Target, a cyclophilin-like domain-containing protein from Eubacteriales: MADNQIRVTVGSSSFIVNLEDNETAKALREMLADEDLTISASNYGGFEKVCQLGKTLPRNDNQITTEAGDVMLYSGNQIVFFYGANSWSYTKIGKVEASSIEELENVLSGSETEVILSLK

Starting binder, a nanobody (VHH): EVQLVESGGGLVQAGGSLRLSCAASGFTVSSYNMGWYRQAPGKQRVVVASIFSFGITSYPDSVKGRFTISRDNAKNTVYLQMNSLKPEDTAVYYCAKHDGPHDDSIHWGQGTQVTVSS

This is the structural model for those sequences.
């Protein structure tokens, strides 16, 4: 797996995220180098899955209207996986690999309450 | 008290048009993300139109080009113009107010039935 990629696992499905070249994505990757993260998640609005990180990452927020595949940091402490559109202040973490975007709603909109982030 | 009252649903032939209205009270529609959702029997409620800050709008591919969300701030009302209706557009349509960005509540209207016959 490339140095700018992470794996996201939801239930029995997984997908790859291509990370942004920014301080937020670097900090996340450093956390994952120590250990995989299993984080609590919930759906919101029919367009996103919200994961509570339990820690604060560096943030550089901008007003963004999202699209499917976007991965954003909200409020420094929530990682949000989009399968639709919302418009708020976010720091971009990365983008889901293009080959996975068409199935992303099926993967993310279910009732799973945990998401696993890993480098492997 | 937040209230959302939908109207304008009904029976329409395929290819036809309907305009739904959502009269809002207890808040100012321009201050919140607003949306239209639909729910067909046995299906999940899904978003079909959103209107955000600064008037930015968004639509899923299934309705893009056919549906238009708008608002009239003087009447505190949100609209959904539905054109080129198809039988698969048959559903109960709901107006939604998002209280905030994430994990916050969504206020729903009671819904208005749209039935598109072939």
């Amino acid at each position: 797996m490339a140095d700018n990629q992470i794996r996201v696992t939801v239930g029995s499905s997984s997908f790859i995220v291509n990370l942004e070249d920014n301080e937020t994505a670097k900090a996340l990757r450093e956390m994952l180098a120590d250990e995989d993260l299993t984080i609590s998640a919930s759906n919101y609005g029919g367009f996103e899955k919200v994961c509570q990180l339990g820690k604060t990452l560096p943030r550089n927020d901008n007003q963004i209207t999202t699209e499917a595949g976007d991965v954003m940091l909200y409020s420094g402490n929530q990682i949000v996986f989009f399968y639709g559109a919302n418009s708020w202040s976010y720091t971009k973490i990365g983008k889901v690999e293009a080959s996975s975007i068409e199935e992303l709603e099926n993967v993310l909109s279910g009732s799973e309450t945990e998401v696993i982030l890993s480098l492997k | 008290e937040v209230q959302l009252v939908e109207s304008g649903g009904g029976l329409v032939q395929a290819g036809g048009s309907l305009r739904l209205s959502c009269a809002a009270s207890g808040f100012t529609v321009s201050s919140y993300n607003m949306g239209w959702y639909r729910q067909a029997p046995g299906k999940q409620r899904v978003v079909v139109a959103s209107i955000f800050s600064f008037g930015i709008t968004s639509y899923p591919d299934s309705v893009k080009g056919r549906f238009t969300i708008s608002r009239d701030n003087a009447k505190n009302t949100v609209y959904l113009q539905m054109n080129s209706l198809k039988p698969e557009d048959t559903a109960v349509y709901y107006c939604a107010k998002h209280d905030g960005p994430h994990d916050d509540s969504i206020h729903w209207g009671q819904g208005t039935q749209v039935t598109v016959s072939s």

The site lay across target strands carrying Y44, F47, E48, V50, Y74, W88 and Y90, and took in the loops at G45–G46 and A85–N86. It was rich in aromatic rings, with hydrogen-bonding groups among them. Residues are numbered sequentially along each chain, not by an antibody scheme. The structures and binding effects described here, however plausible, were computed and not measured.

In the starting binder's CDR3, H98 packed against target Y44 and F47 and hydrogen-bonded to Y44, which binder I106 also touched. Binder P101 lay against target Y74 and W88, and binder H102 hydrogen-bonded to target E48 and Y90. F52 in CDR2 covered target T65, A85, N86 and S87. N33 in CDR1 hydrogen-bonded to target N86 and the S87 backbone, and framework Y37 to the backbone of target G45.

With the first replacement, D103→L in CDR3, the binder was predicted to rank below the starting design. The aspartate had only grazed target Y44, Q52 and Q78, and the leucine variant could not be placed reliably on the target. Those faint contacts did not explain the loss, and the starting design remained the current lead.

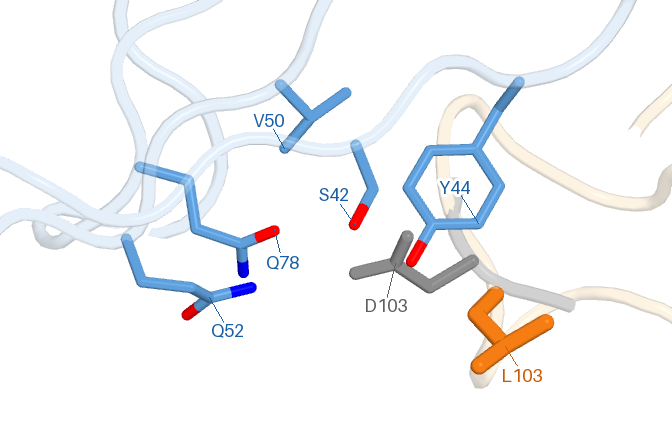
D103→L near target Y44, Q52 and Q78, with the old side chain in gray, the new one in orange and target residues in blue. Each close-up shows one of several predicted models, with close polar atoms joined by dashes; the text counts only contacts that most of the models share.

H98→Q together with D103→L appeared beneficial to predicted binding. Binder Q98 left target Y44 and F47 to hydrogen-bond with N86 and lie against W88, while binder L103 settled on target Y44. Framework V46 and V47 picked up contacts with the target's G45–G46 loop, although the bonds from binder N33 to target N86 and binder Y37 to target G45 were lost. Since the leucine alone had hurt, the glutamine made the difference, perhaps by freeing target Y44 for a hydrophobic partner. Both replacements entered the current lead.

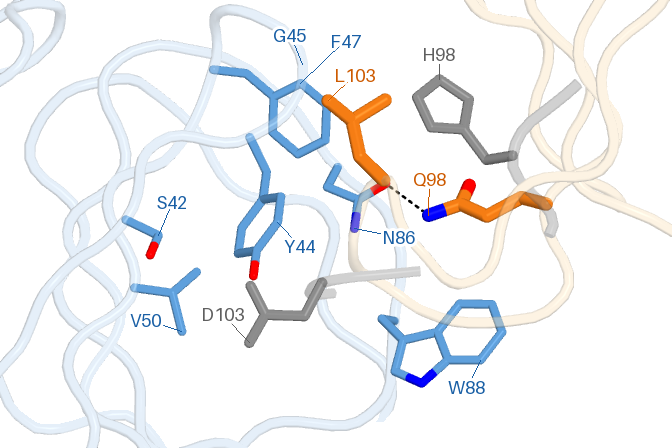
H98→Q and D103→L with target Y44, F47, N86 and W88.

The computed binding call for Q98→N with L103→V was a large loss. No dependable pose remained. Each side chain kept its character but lost a carbon, which may have left the amide short of target N86 and the hydrophobic group short of target Y44. This step could not separate the two effects.

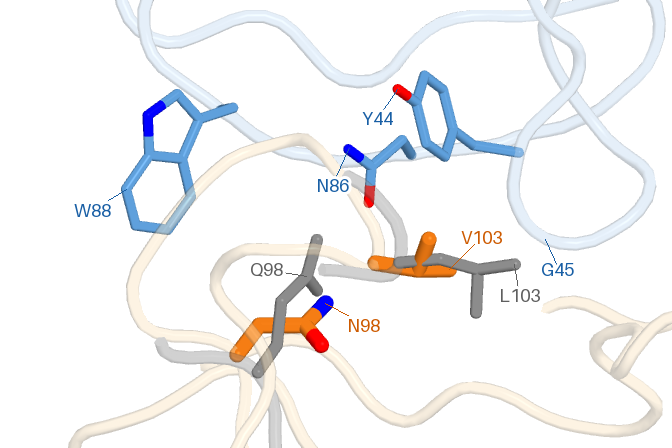
Q98→N and L103→V with target Y44, G45, N86 and W88.

With I56→L in CDR2 and D99→S in CDR3, the binder was expected to bind less avidly. Before and after, position 56 just brushed target T65 and position 99 just brushed target W88. Binder F52, however, lost its packing against target T65, so the cost may have been indirect.

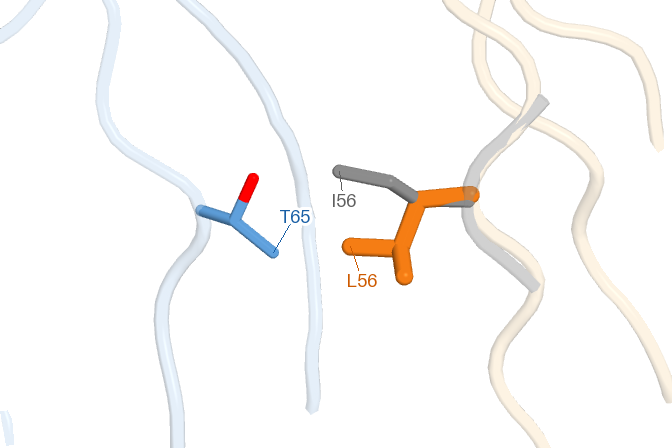
I56→L beside target T65.

Modelled binding with D99→I and H102→W worsened sharply, and the binder had no well-defined position on the target. Binder D99 had made little contact, but H102 had hydrogen-bonded to target E48 and Q78 while lying against Y44, V50 and Y74. Tryptophan is larger and lacks histidine's acceptor nitrogen, making it a plausible misfit there, though the isoleucine may have contributed.

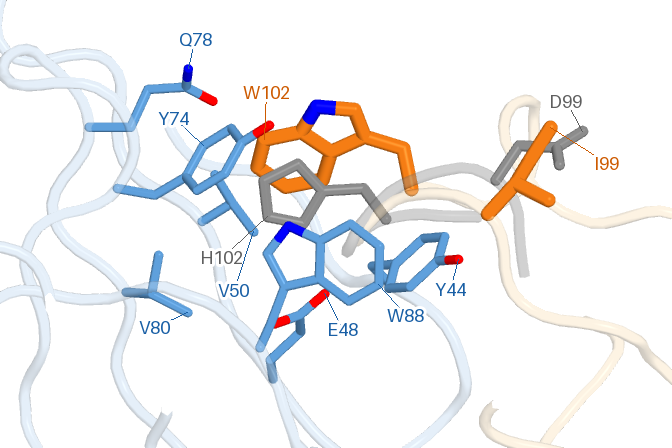
D99→I and H102→W with target E48, V50, Y74, Q78 and W88.

With G100→M in CDR3, the binder ranked above the current lead in predicted binding. Glycine had scarcely reached target W88, whereas methionine packed against it, as a flexible, sulfur-containing side chain readily does on an aromatic ring. The pose also shifted. The target contacts of framework V46 and V47 disappeared, binder N33 and Y37 regained their bonds to target N86 and G45, and the backbone of binder H102 bonded to target Y74. The gain could have come from both the packing and the shift, and M100 was carried forward.

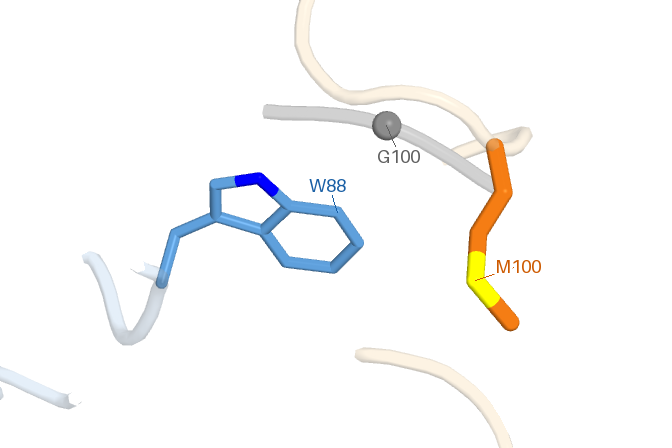
G100→M beside target W88.

Q98→Y with L103→W appeared highly detrimental to computed binding. In the current lead, Q98 hydrogen-bonded to target N86, and L103 now nestled among target Y44, V50 and Y74. With two large rings in their place, no reliable pose emerged. Crowding at either position was a reasonable explanation.

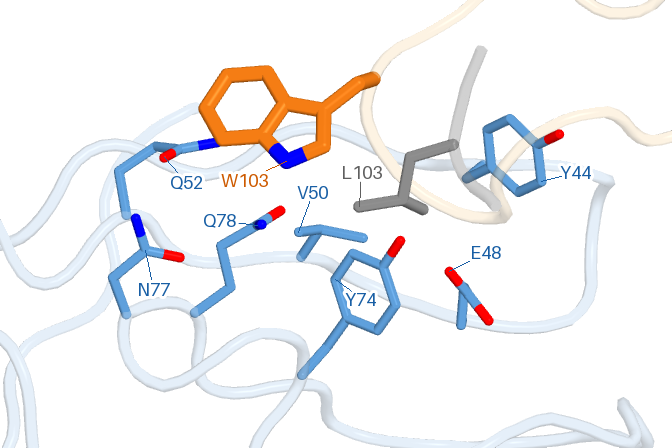
L103→W among target Y44, V50, Y74 and Q78.

For I56→S with H102→R, the predicted call was a large loss. Arginine only skimmed target Y44, where histidine had packed against target Y44, Y74, W88 and Y90 and bonded through its side chain to E48 and Y90. A positive charge might have seemed a match for target E48, but no salt bridge formed, suggesting that the compact ring fitted better. Binder S56 made no lasting contact, and binder F52 again came off target T65, so the blame could have been shared.

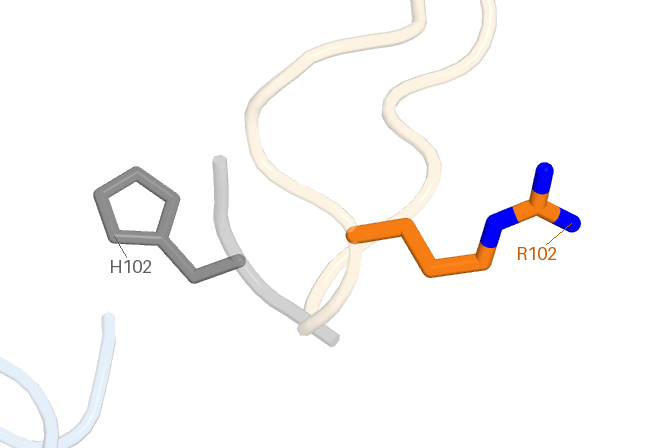
H102→R, with the old binder laid onto the new pose and no target residue close enough to be drawn.

With F52→V and D104→H, the binder was expected to bind far less avidly. Its placement became uncertain. Binder F52 had spread across target T65, A85, N86 and S87, a surface that a small branched valine would probably struggle to cover. Binder D104 had hardly touched target Y44, but replacing it also removed a charge from CDR3.

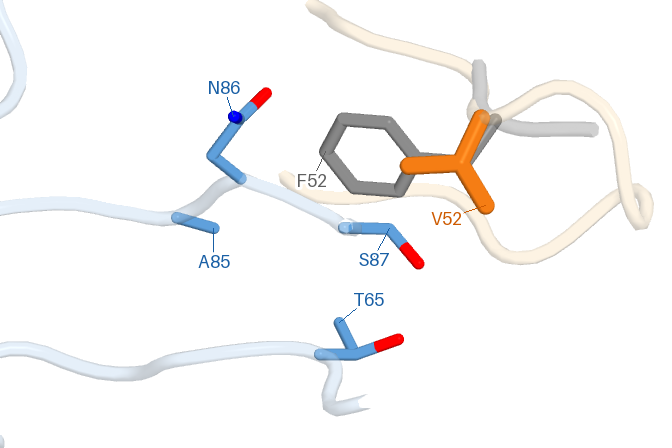
F52→V laid onto the earlier design's pose, with target T65, A85, N86 and S87.

Predicted binding with S105→T worsened. The serine had been in marginal contact with target Y44, and the threonine had no consistent partner. Binder H102 lost its backbone bond to target Y74 and its packing on W88, and binder L103 lost target Y44, although binder P101 gained contact with target W88. The added methyl branch may have altered how CDR3 presented its other side chains.

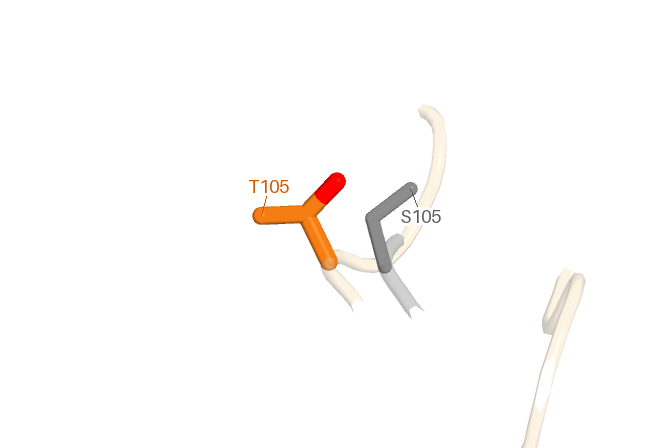
S105→T, with no target residue close enough to be drawn.

With F52→L and L103→F, the binder ranked far below the current lead in modelled binding, and no pose could be trusted. One replacement took an aromatic ring away from the target's T65 and A85–S87 patch. The other put a ring where leucine had fitted among target Y44, V50 and Y74. Both positions stayed hydrophobic, which suggested that shape mattered at one or both.

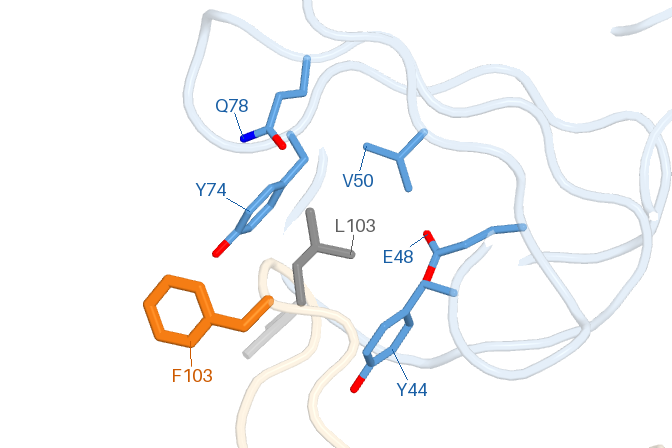
L103→F laid onto the earlier design's pose, with target Y44, V50 and Y74.

Q98→N with M100→G appeared strongly detrimental in the prediction. The variant lacked a settled pose, whereas the current lead had bonded to target N86 through Q98 and packed on target W88 through M100. Glycine at position 100 had been compatible with a defined pose in an earlier lead, from which this variant differed only by the asparagine. That pointed to the shorter amide as the cause of the lost pose.

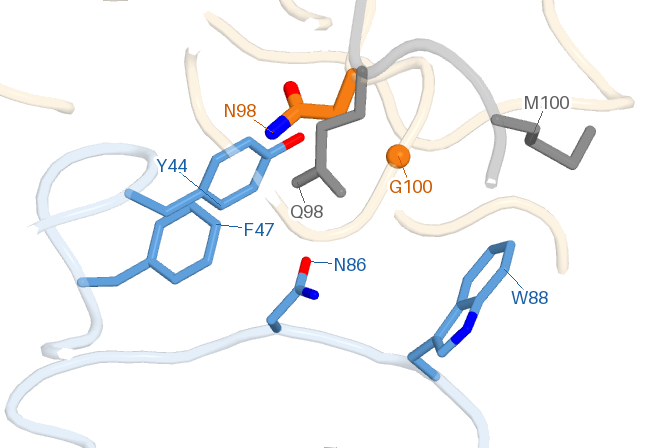
Q98→N and M100→G laid onto the earlier design's pose, with target Y44, F47, N86 and W88.

The computed call for F54→N with S58→A, both in CDR2, was a gain. Binder F54 had lacked a steady partner, and the asparagine lightly touched target Q63, T65 and S87. Position 58 grazed target A85 with either side chain. A small polar residue may have suited that polar edge better than an unused hydrophobic ring, but the contacts were too slight to explain much, and neither replacement was tried alone. Both joined the current lead.

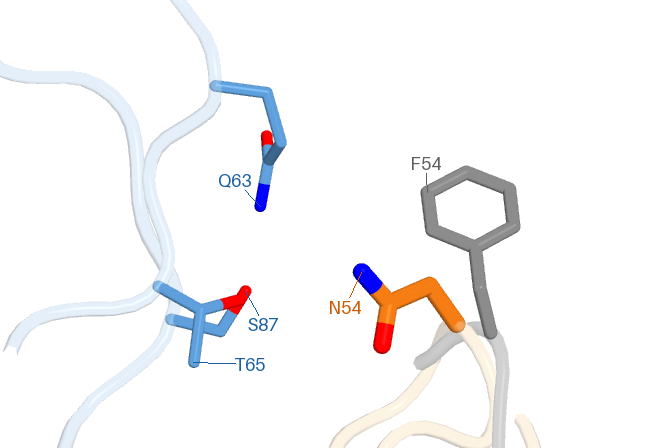
F54→N near target Q63, T65 and S87.

With L103→F and I106→M, the binder was predicted to bind much less avidly. The phenylalanine kept target Y44 but lost V50 and Y74, and the methionine gave up the isoleucine's contact with target Y44. Framework V46 and V47 engaged the target around G45–F47, while binder N33, Y37 and M100 lost their respective interactions with target N86, G45 and W88. A poorer fit around target Y44 seemed to have spread across the interface.

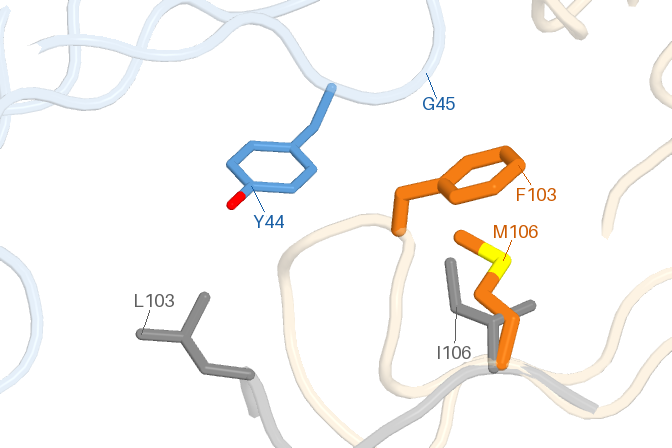
L103→F and I106→M near target Y44 and G45, with the old binder laid onto the new pose.

Computed binding with Q98→N alone worsened greatly, again leaving no reliable pose. This step confirmed that the asparagine was damaging by itself. Its amide is the same as glutamine's but sits one methylene closer to the backbone, so the hydrogen bond to target N86 probably depended on reach.

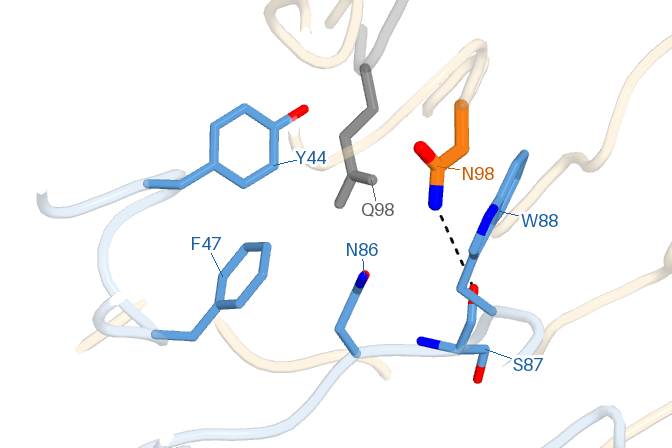
Q98→N with target N86, S87 and W88.

With F52→Y and I106→L, the binder's predicted rank fell far below the current lead. Although both replacements were conservative, the variant could not be positioned with confidence. Tyrosine added a hydroxyl to the ring that had lain on target T65 and A85–S87, where it may have lacked room or a partner. Leucine moved the branch point of the side chain that had met target Y44.

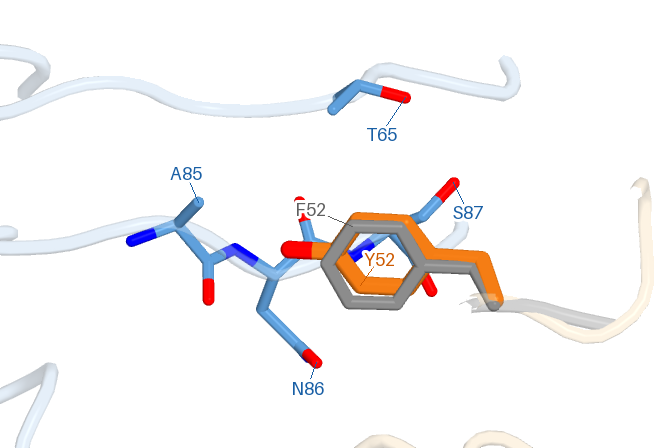
F52→Y laid onto the earlier design's pose, with target T65, A85, N86 and S87.

L103→I appeared detrimental to modelled binding. Leucine had packed against target Y44, V50 and Y74, but its isomer merely brushed Y44. Binder H102 also lost packing on target Y44 and W88 and its backbone bond to Y74, and new contacts from binder P101 to target Y74 and W88 did not compensate. Branching next to the backbone apparently suited this spot less well.

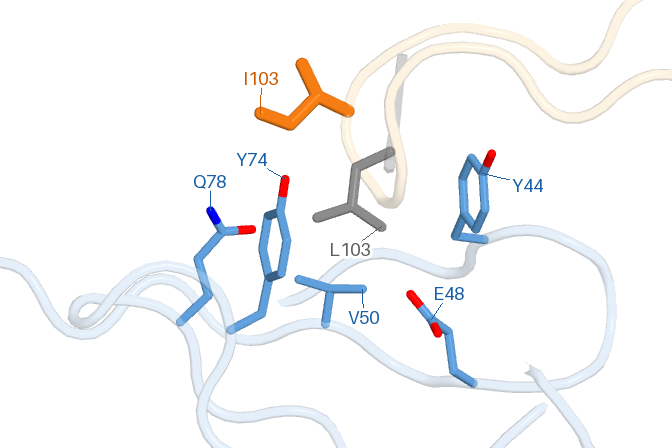
L103→I with target Y44, V50 and Y74.

The predicted binding call for I106→L alone was a loss. Leucine still packed against target Y44, but binder M100 lost target W88 and binder H102 lost target Y44 and W88, while binder P101 gained contact with that tryptophan. The cost therefore seemed to lie elsewhere in CDR3. Because a pose survived here, F52→Y had probably contributed to the much larger loss when the two were paired.

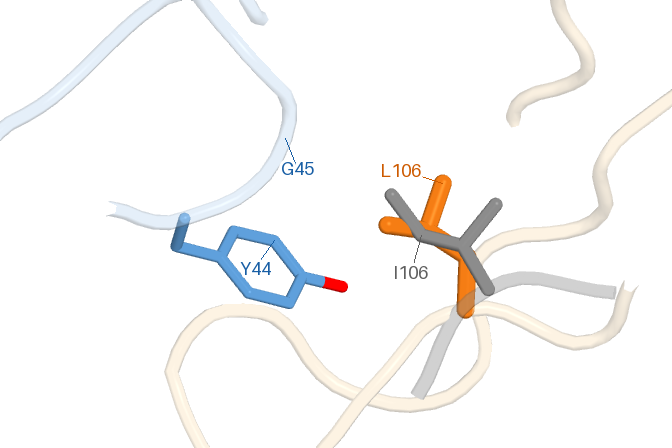
I106→L beside target Y44 and G45.

The best design overall carried F54→N, S58→A, H98→Q, G100→M and D103→L. It ranked far above the starting binder in predicted binding, and its interface was modelled with confidence.

Its sequence: EVQLVESGGGLVQAGGSLRLSCAASGFTVSSYNMGWYRQAPGKQRVVVASIFSNGITAYPDSVKGRFTISRDNAKNTVYLQMNSLKPEDTAVYYCAKQDMPHLDSIHWGQGTQVTVSS

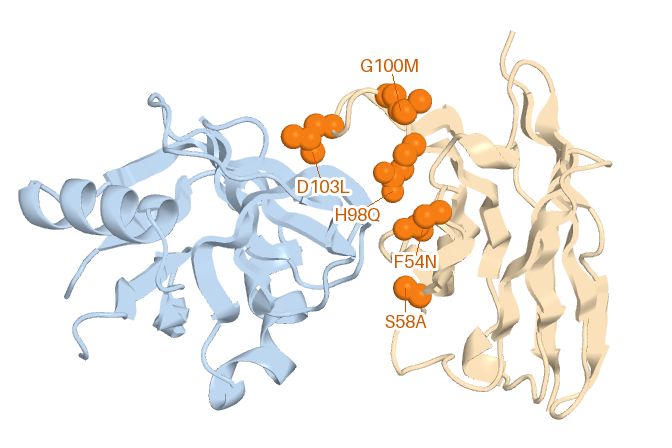
The whole final complex, with the target in pale blue, the binder in pale orange and the side chains that differ from the start as orange spheres.

The predictions favored a binder whose CDR3 fitted the target's aromatic surface with medium-sized side chains of particular shapes. Glutamine at 98 reached target N86, methionine at 100 lay on target W88, and histidine at 102 sat among the rings while bonding to target E48 and Y90. Leucine at 103 packed against target Y44, V50 and Y74, though it was favored only alongside Q98, and isoleucine at 106 also met target Y44. Outside CDR3, the preferred design kept phenylalanine at 52 over target T65 and A85–S87, the hydrogen bonds from binder N33 and Y37, and the smaller pair N54 and A58 at the edge.

The predictions argued most clearly against shortening binder Q98. They also disfavored the variants with large rings at 98 or 103, tryptophan or arginine at 102, or another residue at 52, although those were all tested in pairs. Even an added methyl at 105 or a moved branch at 103 or 106 lowered predicted binding, each time disturbing the contacts of binder H102, so chemical similarity alone did not make a replacement safe in this loop.